The target is an AAA domain-containing protein from the Patescibacteria group.

Target sequence: MAYIITIANQKGGVGKTTTVNNLGVYLAAYGKKVLIVDIDPQSNATSTFSPTKDIPIHIYHALVGGIHPNEIIRPTGLFSLDILPAHAELAGATVELVSMENREFKLQEITDKVRHNYDFILIDCPPSLGLLTLNGIVAADYVIVPVQAEYYALEGLGQLLNSIDLVKENLGRNIEILGALCTMYDKRNKLSRNILKDIIQNFPGYVFEVIIPRNITLAEAPGYGRTIYQHDPTSTGANAYRQLAKEVIARCASSNK

Starting binder sequence: MSEEEAERMLELYLRAQRLLFKLERERAENRSGSRASRRRRARLWRQFQAAYREFEEFRRRFR

This is the structural model for those sequences.
């Protein structure tokens, strides 16, 4: 059975999709079978792996139309790494979902059908706490919270934590925060260093030992339809996501005991 | 999995993955399907399959 990990923060631009894609690649490289589930209407994870292709069938059709995920999942070109793609039509899915029975559980129903085929499922949510993100939280065993090393890094975190607590208490899910992940860190910048200390001191939970640096090639890679492994495997960004994969594997194994 | 075993796993994955990228690049750049291109693709496919089997055999030890 797969570990299902949702990468979530209601703030945009904190490194969610970068984390989904690059963690996914390095989990696969460490021998895991990995599925990326893109549920963001902006489709940034999908674009990395399918930059020029039509996507005629996508997660919208599973969420709203009940299409089996096996008909939608496609290879990424990186072996042991598959994707359940998103599409812009997801912007309308919230309207349709809001009136459906069990609207919070639609993604869980999808992932339950395929989780026996994977060691990890990584869910990329939109930068909001709307119904799509709620579906991502309900489907998850763990949440990783990317937190950018900038002013107000922890702003709004309480809303995310409250949403997780409500899902645990009211929907019977055993969801845990796997950890906060500091992103876009610049060790030469005093502000960045002070914000890292603030995250470590004030985040109510585990903070990953690995820190994702501010890195130009991490920012460039999506524009070329590449993960950091494909774009610049020797960069500090590539090394950080490789180490994150090892830390995630270790944390998931320890939490099951 | 030890640190050395993790590094070996990564090495085997990257080696196999590099061969797969070479095959896909050959297909994309030589769509005409010349006899020479078909021979290169067949060679790359065999090399990829051998590297992939080595990765899979190592991976099964940690299933």
């Amino acid at each position: 059975m797969a570990y299902i990990i949702t990468i979530a923060n209601q703030k945009g631009g904190v490194g969610k999709t970068t984390t989904v894609n690059n963690l996914g690649v390095y989990l696969a490289a460490y021998g895991k079978k990995v599925l990326i589930v893109d549920i963001d209407p902006q489709s940034n994870a999908t674009s990395t792996f399918s930059p020029t292709k039509d996507i005629p069938i996508h997660i919208y059709h599973a969420l709203v139309g009940g299409i089996h995920p096996n008909e939608i999942i496609r290879p990424t070109g990186l072996f042991s790494l598959d994707i359940l793609p998103a599409h812009a039509e997801l912007a309308g899915a919230t309207v349709e979902l809001v009136s459906m029975e069990n609207r919070e559980f639609k993604l869980q129903e999808i992932t339950d059908k395929v989780r026996h085929n994977y060691d990890f499922i990584l869910i990329d949510c939109p930068p909001s706490l709307g119904l799509l993100t709620l579906n991502g939280i309900v489907a998850a065993d763990y949440v990783i919270v990317p937190v950018q090393a900038e002013y107000y890094a922890l702003e709004g975190l309480g809303q995310l934590l409250n949403s997780i607590d409500l899902v645990k208490e009211n929907l019977g899910r055993n969801i845990e925060i796997l950890g906060a992940l500091c992103t876009m860190y610049d060790k030469r910048n005093k502000l960045s260093r002070n914000i890292l200390k603030d995250i470590i001191q004030n985040f109510p939970g585990y903070v990953f030992e690995v820190i994702i640096p501010r890195n130009i090639t991490l920012a460039e890679a999506p524009g070329y339809g590449r993960t950091i492994y494909q774009h610049d495997p020797t960069s500090t960004g590539a090394n950080a996501y490789r180490q994150l994969a090892k830390e995630v594997i270790a944390r998931c194994a320890s939490s099951n005991k | 999995m030890s640190e050395e075993e993790a590094e070996r796993m990564l090495e085997l994955y990257l080696r196999a993955q590099r061969l797969l990228f070479k095959l896909e690049r050959e297909r994309a750049e030589n769509r005409s399907g010349s006899r020479a291109s078909r021979r290169r693709r067949a060679r790359l496919w065999r090399q990829f399959q051998a590297a992939y089997r080595e990765f899979e055999e190592f991976r099964r030890r940690f299933r």

Every structure and effect described here comes from a predictive model, and no binding has been measured.

## Step 1

Q: Does L10A + Q17N damage the binder's hold on the target?

A: It does; predicted binding suffers. Both positions lie in the binder's first helix. L10 rests against target Y26 and R242, whereas alanine only grazes target A29 and Y30. Q17 hydrogen-bonds to the backbone of target G77 and F79; the shorter asparagine keeps only the F79 bond and no longer touches target Y229. Lost reach at either position could be responsible. The starting binder remains the working design.

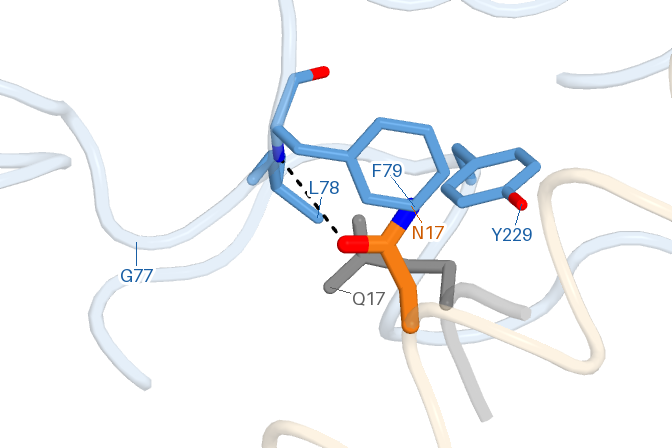
Q17N beside target G77, L78, F79 and Y229, with the old side chain in gray, the new one in orange and target residues in blue. These views use one predicted model apiece and draw its polar contacts as dashes; the text counts only contacts that most of the models share.

## Step 2

Q: Is there any binding benefit from Q17N + F48L?

A: None; the pair is a predicted liability. Asparagine again misses the backbone of target G77. In the binder's second helix, L48 touches target F79 as phenylalanine does, but binder F55 loses that ring. The shorter reach at 17 is a plausible cause, though it is not tested alone. Neither change is kept.

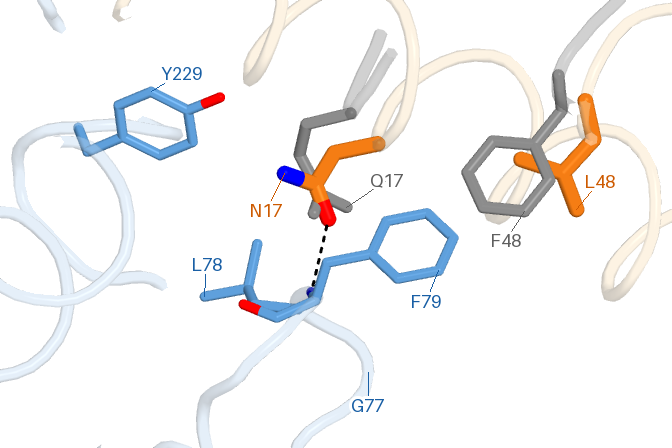
Q17N + F48L with target G77, L78, F79 and Y229.

## Step 3

Q: Is L14F something I'd regret ordering?

A: No, it improves predicted binding. Leucine at this first-helix position touches only target Y229, while phenylalanine also reaches target V25 and A29. The larger ring probably fills a hydrophobic space between target helices. Binder L10 meanwhile trades target Y26 for A29 and Y30. L14F joins the working design.

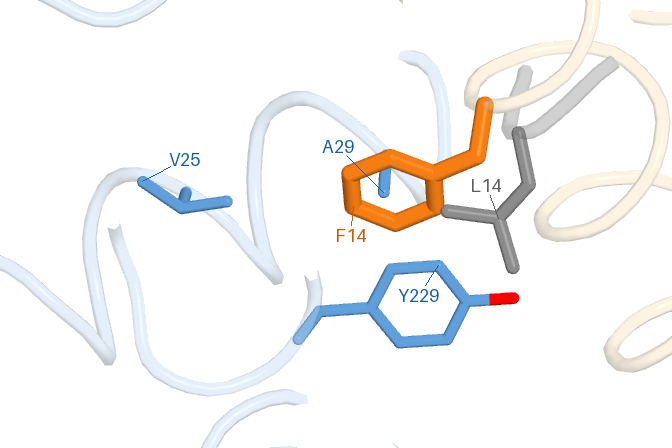
L14F among target V25, A29 and Y229.

## Step 4

Q: How does binding shift, if at all, with M9L + L20F?

A: It shifts sharply downward in the prediction. Both first-helix positions keep their partners: 9 still meets target Y30, and 20 still meets target F79. Binder F55 loses F79, possibly through crowding by the new ring, but the contacts do little to explain so large a drop. The pair is discarded.

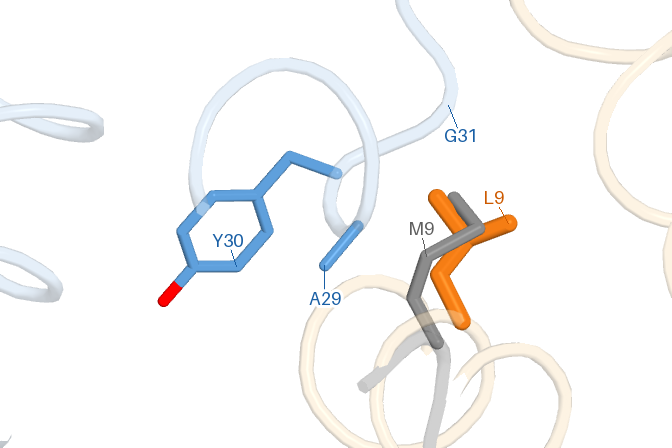
M9L near target A29, Y30 and G31.

## Step 5

Q: What's the verdict on F48D?

A: Unfavourable, with weaker predicted binding. Binder F48 lies against target F79, but aspartate hardly reaches it, and binder F55 loses that contact too. A small charged group seems a poor substitute in the hydrophobic cluster around the target's ring. F48 stays.

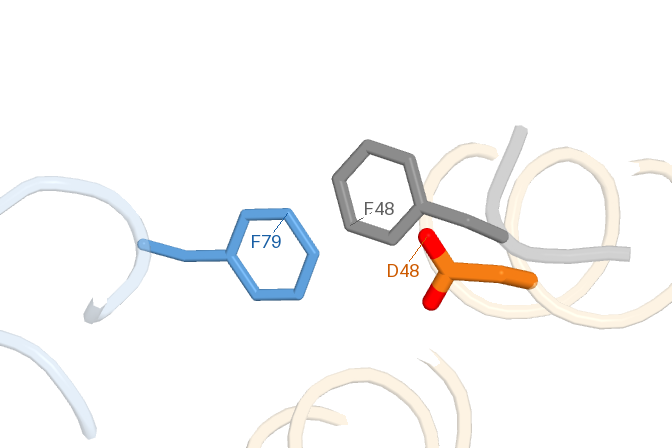
F48D next to target F79.

## Step 6

Q: Does E3D + F21W harm binding?

A: It doesn't; predicted binding improves. Near the start of the binder's first helix, aspartate preserves the salt bridge that glutamate makes with target K246. Farther along, tryptophan keeps the contacts of F21 with target L78 and Q230 and adds Y229. Its broader ring is a plausible source of the gain, though the two changes are not separated. Both enter the working design.

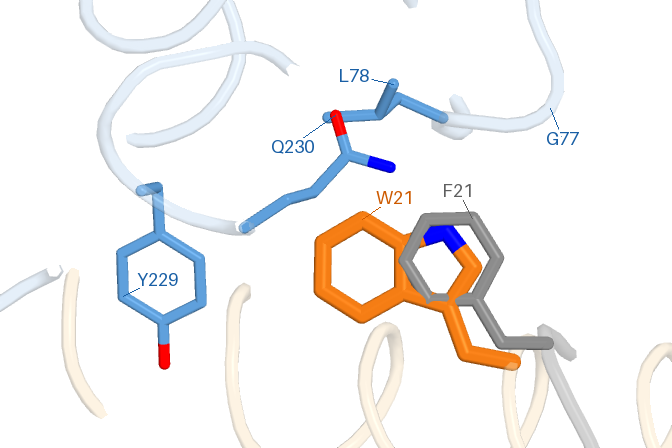
F21W with target G77, L78, Y229 and Q230.

## Step 7

Q: Does binding gain anything from W21Y + Y52G?

A: No, the model predicts a heavy loss. Binder W21 spans target L78, Y229 and Q230, while tyrosine finds no lasting partner. Glycine at 52 removes a ring that leans on target F79, and may also loosen the second helix, where binder F55 lets go of target G31 and F79. With both helices affected, the blame cannot be divided. The working design stands.

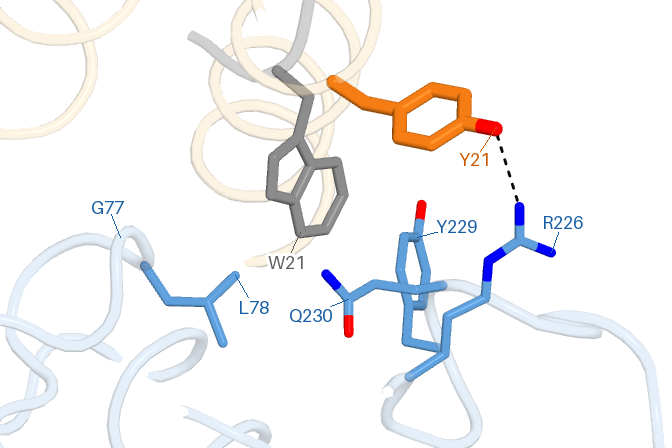
W21Y with target G77, L78, R226, Y229 and Q230.

## Step 8

Q: Would I regret ordering Y13E + A16N?

A: Probably; predicted binding gets much worse. Binder Y13 lies against target A28, A29 and F79 and hydrogen-bonds to the F79 backbone, while binder A16 also touches F79. Neither replacement holds a stable contact, and the binder docks differently. Charged and polar groups appear ill suited to this largely nonpolar patch. Both changes are dropped.

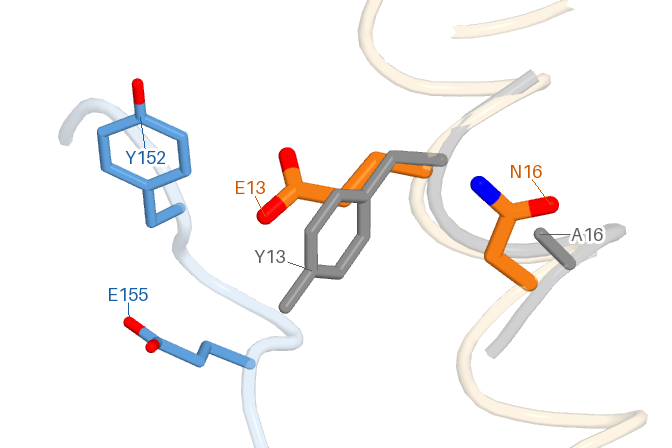
Y13E + A16N, with the old binder overlaid on the new pose and target Y152 and E155 drawn.

## Step 9

Q: Which way, if any, does R18Y move binding?

A: Downward, according to the model. In the working design, R18 extends from the first helix to hydrogen-bond with target Y229. Tyrosine makes no persistent contact, which suggests that arginine's long, flexible chain places a donor where a rigid ring cannot. R18 is retained.

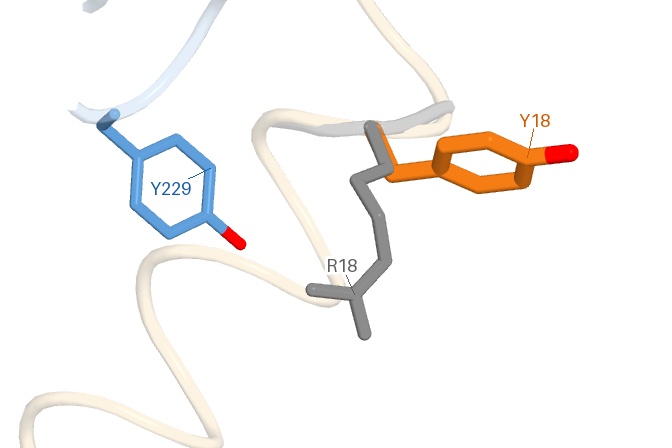
R18Y beside target Y229.

## Step 10

Q: What's the verdict on F14L + F48W?

A: Strongly unfavourable for predicted binding. Binder F14 now touches target V25, Y26, A29 and Y229, and returning to leucine leaves only Y229. Tryptophan at 48 fails to stay on target F79, and binder R18 loses its hydrogen bond. Undoing step 3 probably accounts for part of the fall, and the bulkier ring at 48 may add to it. Neither change carries forward.

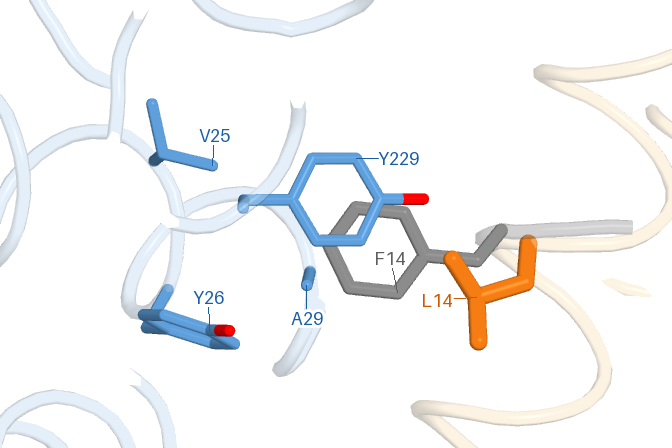
F14L with target V25, Y26, A29 and Y229.

## Step 11

Q: Does Y13M damage binding?

A: It does; predicted binding suffers badly. Methionine still meets target A28 and A29 and picks up L78, but gives up both the F79 contact and the backbone hydrogen bond. The binder slides, so that its M9 and L10 leave target Y30 and its D3 replaces E7 in a salt bridge with target R242. Hydrophobicity alone seems insufficient here: tyrosine's ring and hydrogen bond together probably fix the binder's position. Y13 stays.

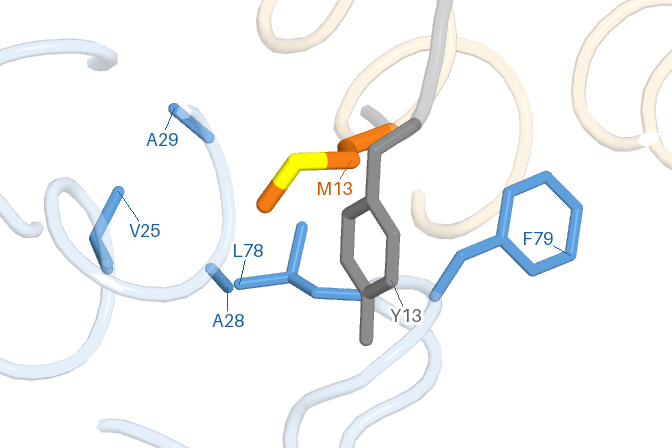
Y13M with target V25, A28, A29, L78 and F79, the old binder overlaid on the new pose.

## Step 12

Q: Any binding benefit from F55A + R59K?

A: None; it is a serious predicted liability. In the working design's second helix, F55 covers target G31 and F79, and R59 also touches G31. The variant cannot be placed reliably, so its contacts are unknown. Lysine preserves the charge at 59, making the missing ring at 55 the likelier culprit, though that is untested. The pair is set aside.

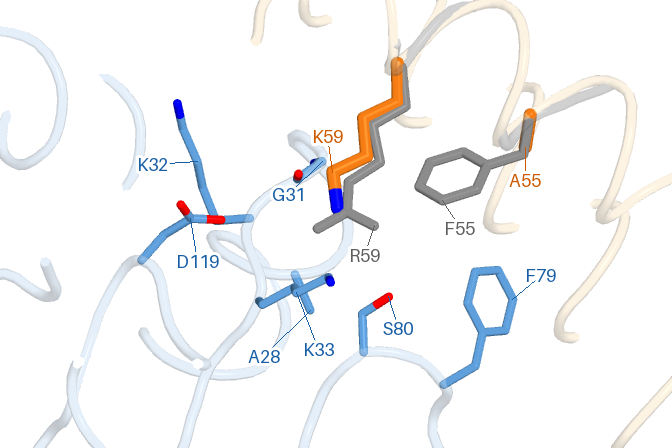
F55A + R59K overlaid on the earlier design's pose, near target A28, G31, K33, F79 and S80.

## Step 13

Q: Is F14M + A16N an order I'd regret?

A: Very likely; predicted binding is far weaker. The changes remove the ring lodged among target V25, Y26, A29 and Y229, and put a larger, polar group where binder A16 meets target F79. No dependable binding arrangement emerges. A16N also features in the large loss of step 8, but always with a second change, so its own cost is uncertain. The working design is unchanged.

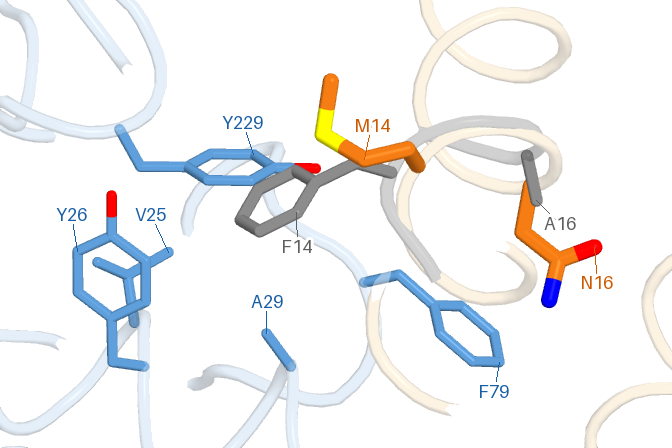
F14M + A16N with target V25, Y26, A29, F79 and Y229.

## Step 14

Q: Can you tell me how binding shifts with F48L + F55M?

A: The model has it falling steeply. Both second-helix phenylalanines border target F79, and F55 also meets target G31. Leucine only brushes F79, methionine settles on nothing, and a new hydrogen bond from binder R59 to the backbone of target A28 does not compensate. These nonpolar replacements may lack the flat surface needed to enclose F79. Both phenylalanines remain.

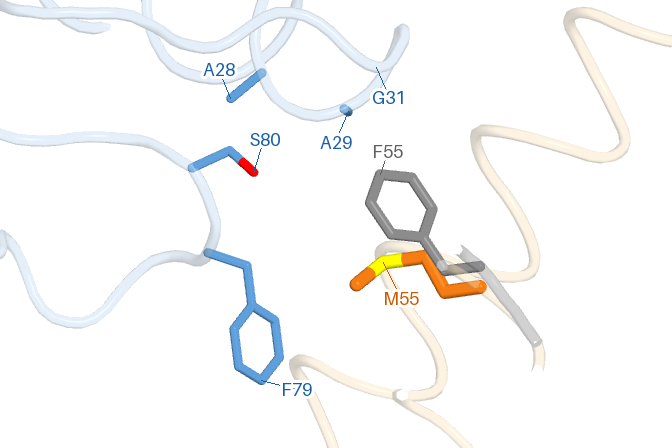
F55M with target A28, A29, G31, F79 and S80.

## Step 15

Q: What's the verdict on Y13D + F48Q?

A: Unfavourable, with much weaker predicted binding. Aspartate at 13 hydrogen-bonds to target S80 and to the backbone of F79 and S80, but abandons target A28 and A29. Glutamine at 48 scarcely meets F79. The binder moves, and its M9 and L10 come off target Y30. The new polar bonds apparently cannot repay the lost hydrophobic contact, so neither change is adopted.

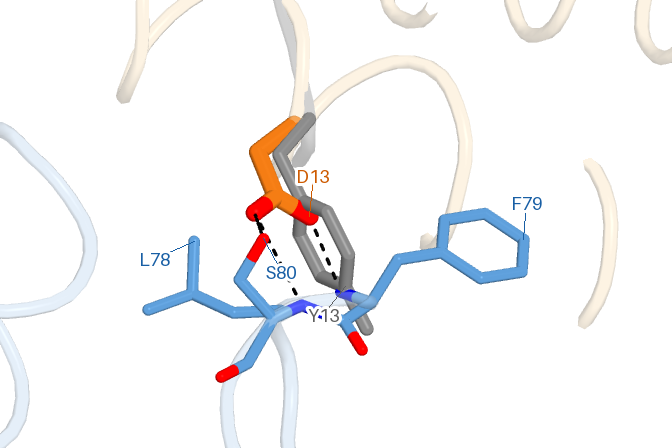
Y13D with target L78, F79 and S80, the old binder overlaid on the new pose.

## Step 16

Q: Does A6M + E56L hurt binding?

A: It doesn't; predicted binding strengthens. Binder A6 touches target Y30, and the longer methionine keeps that contact while reaching target K246, perhaps along the lysine's nonpolar stem. Position 56 has no regular target partner before or after, although nearby binder R59 gains a hydrogen bond to target S80. Methionine offers the more direct explanation, but leucine could help by stabilising the second helix. The working design takes both.

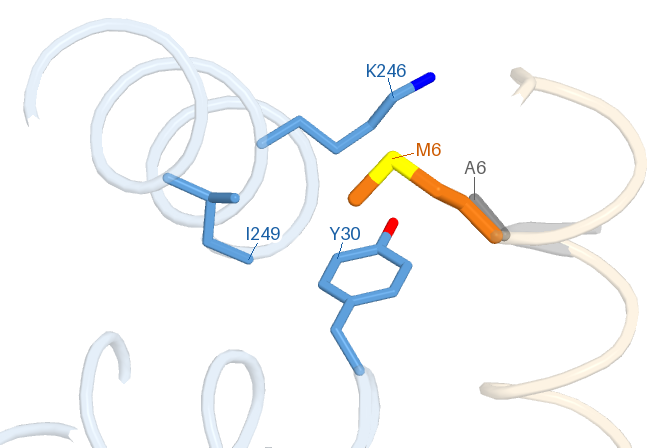
A6M near target Y30, K246 and I249.

## Step 17

Q: Is there a binding benefit from L10M + F14D?

A: No, predicted binding declines. Methionine at 10 preserves leucine's contacts with target Y26, A29, Y30 and R242. Aspartate at 14 hydrogen-bonds to target Y229 but leaves V25, Y26 and A29. Binder R18 and W21 also lose their hydrogen bonds, to target Y229 and the G77 backbone respectively. Emptying the hydrophobic space at 14 is the more probable cause. The pair is not kept.

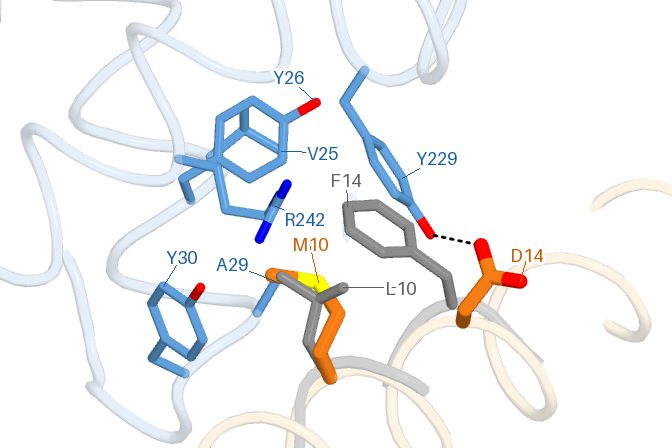
L10M + F14D with target V25, Y26, A29, Y30, Y229 and R242.

## What the target wants

The best design overall is that of step 16, carrying E3D + A6M + L14F + F21W + E56L. It is predicted to bind far better than the starting binder, and its interface is modelled with confidence.

Final binder sequence: MSDEEMERMLELYFRAQRLLWKLERERAENRSGSRASRRRRARLWRQFQAAYREFLEFRRRFR

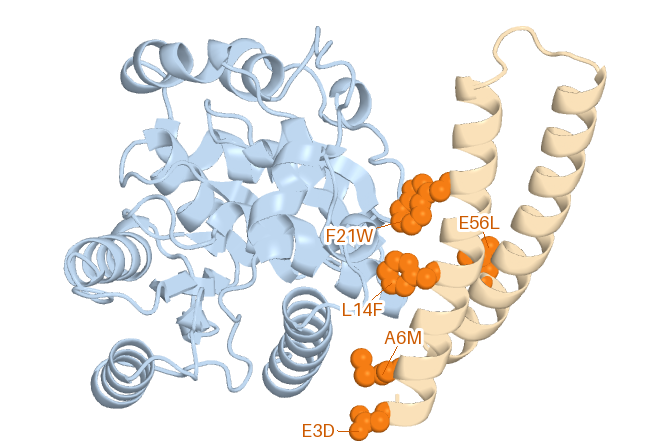
The whole final complex, with the target in pale blue, the binder in pale orange and the side chains that differ from the start as orange spheres.

The predictions favour an aromatic core on the binder's first helix. The clearest evidence, from single changes, is for tyrosine at 13, which covers target A28 and A29 and bonds to the F79 backbone, and phenylalanine at 14, between target V25, Y26, A29 and Y229. With support from paired changes only, they also favour tryptophan at 21, against target L78, Y229 and Q230, and long nonpolar side chains at 6 and 10, around target Y30.

Target F79 appears to want a hydrophobic surround, supplied by the small binder A16 and the second helix's Y52 and F55. Phenylalanine is also preferred at 48, although it makes no steady direct contact in the final model.

Polar groups seem to work where they have the reach: glutamine at 17 for the backbone of target G77 and F79, and arginine at 18 for target Y229. At the edge, acidic binder residues 3 and 7 pair with target K246 and R242.

The predictions argue against trading the core rings for smaller or acidic side chains, even when new hydrogen bonds form. Nor is bulk a general remedy, since the variants containing L20F or F48W both fare much worse. Larger side chains are favoured where they reach additional target surface while preserving the contacts around F79.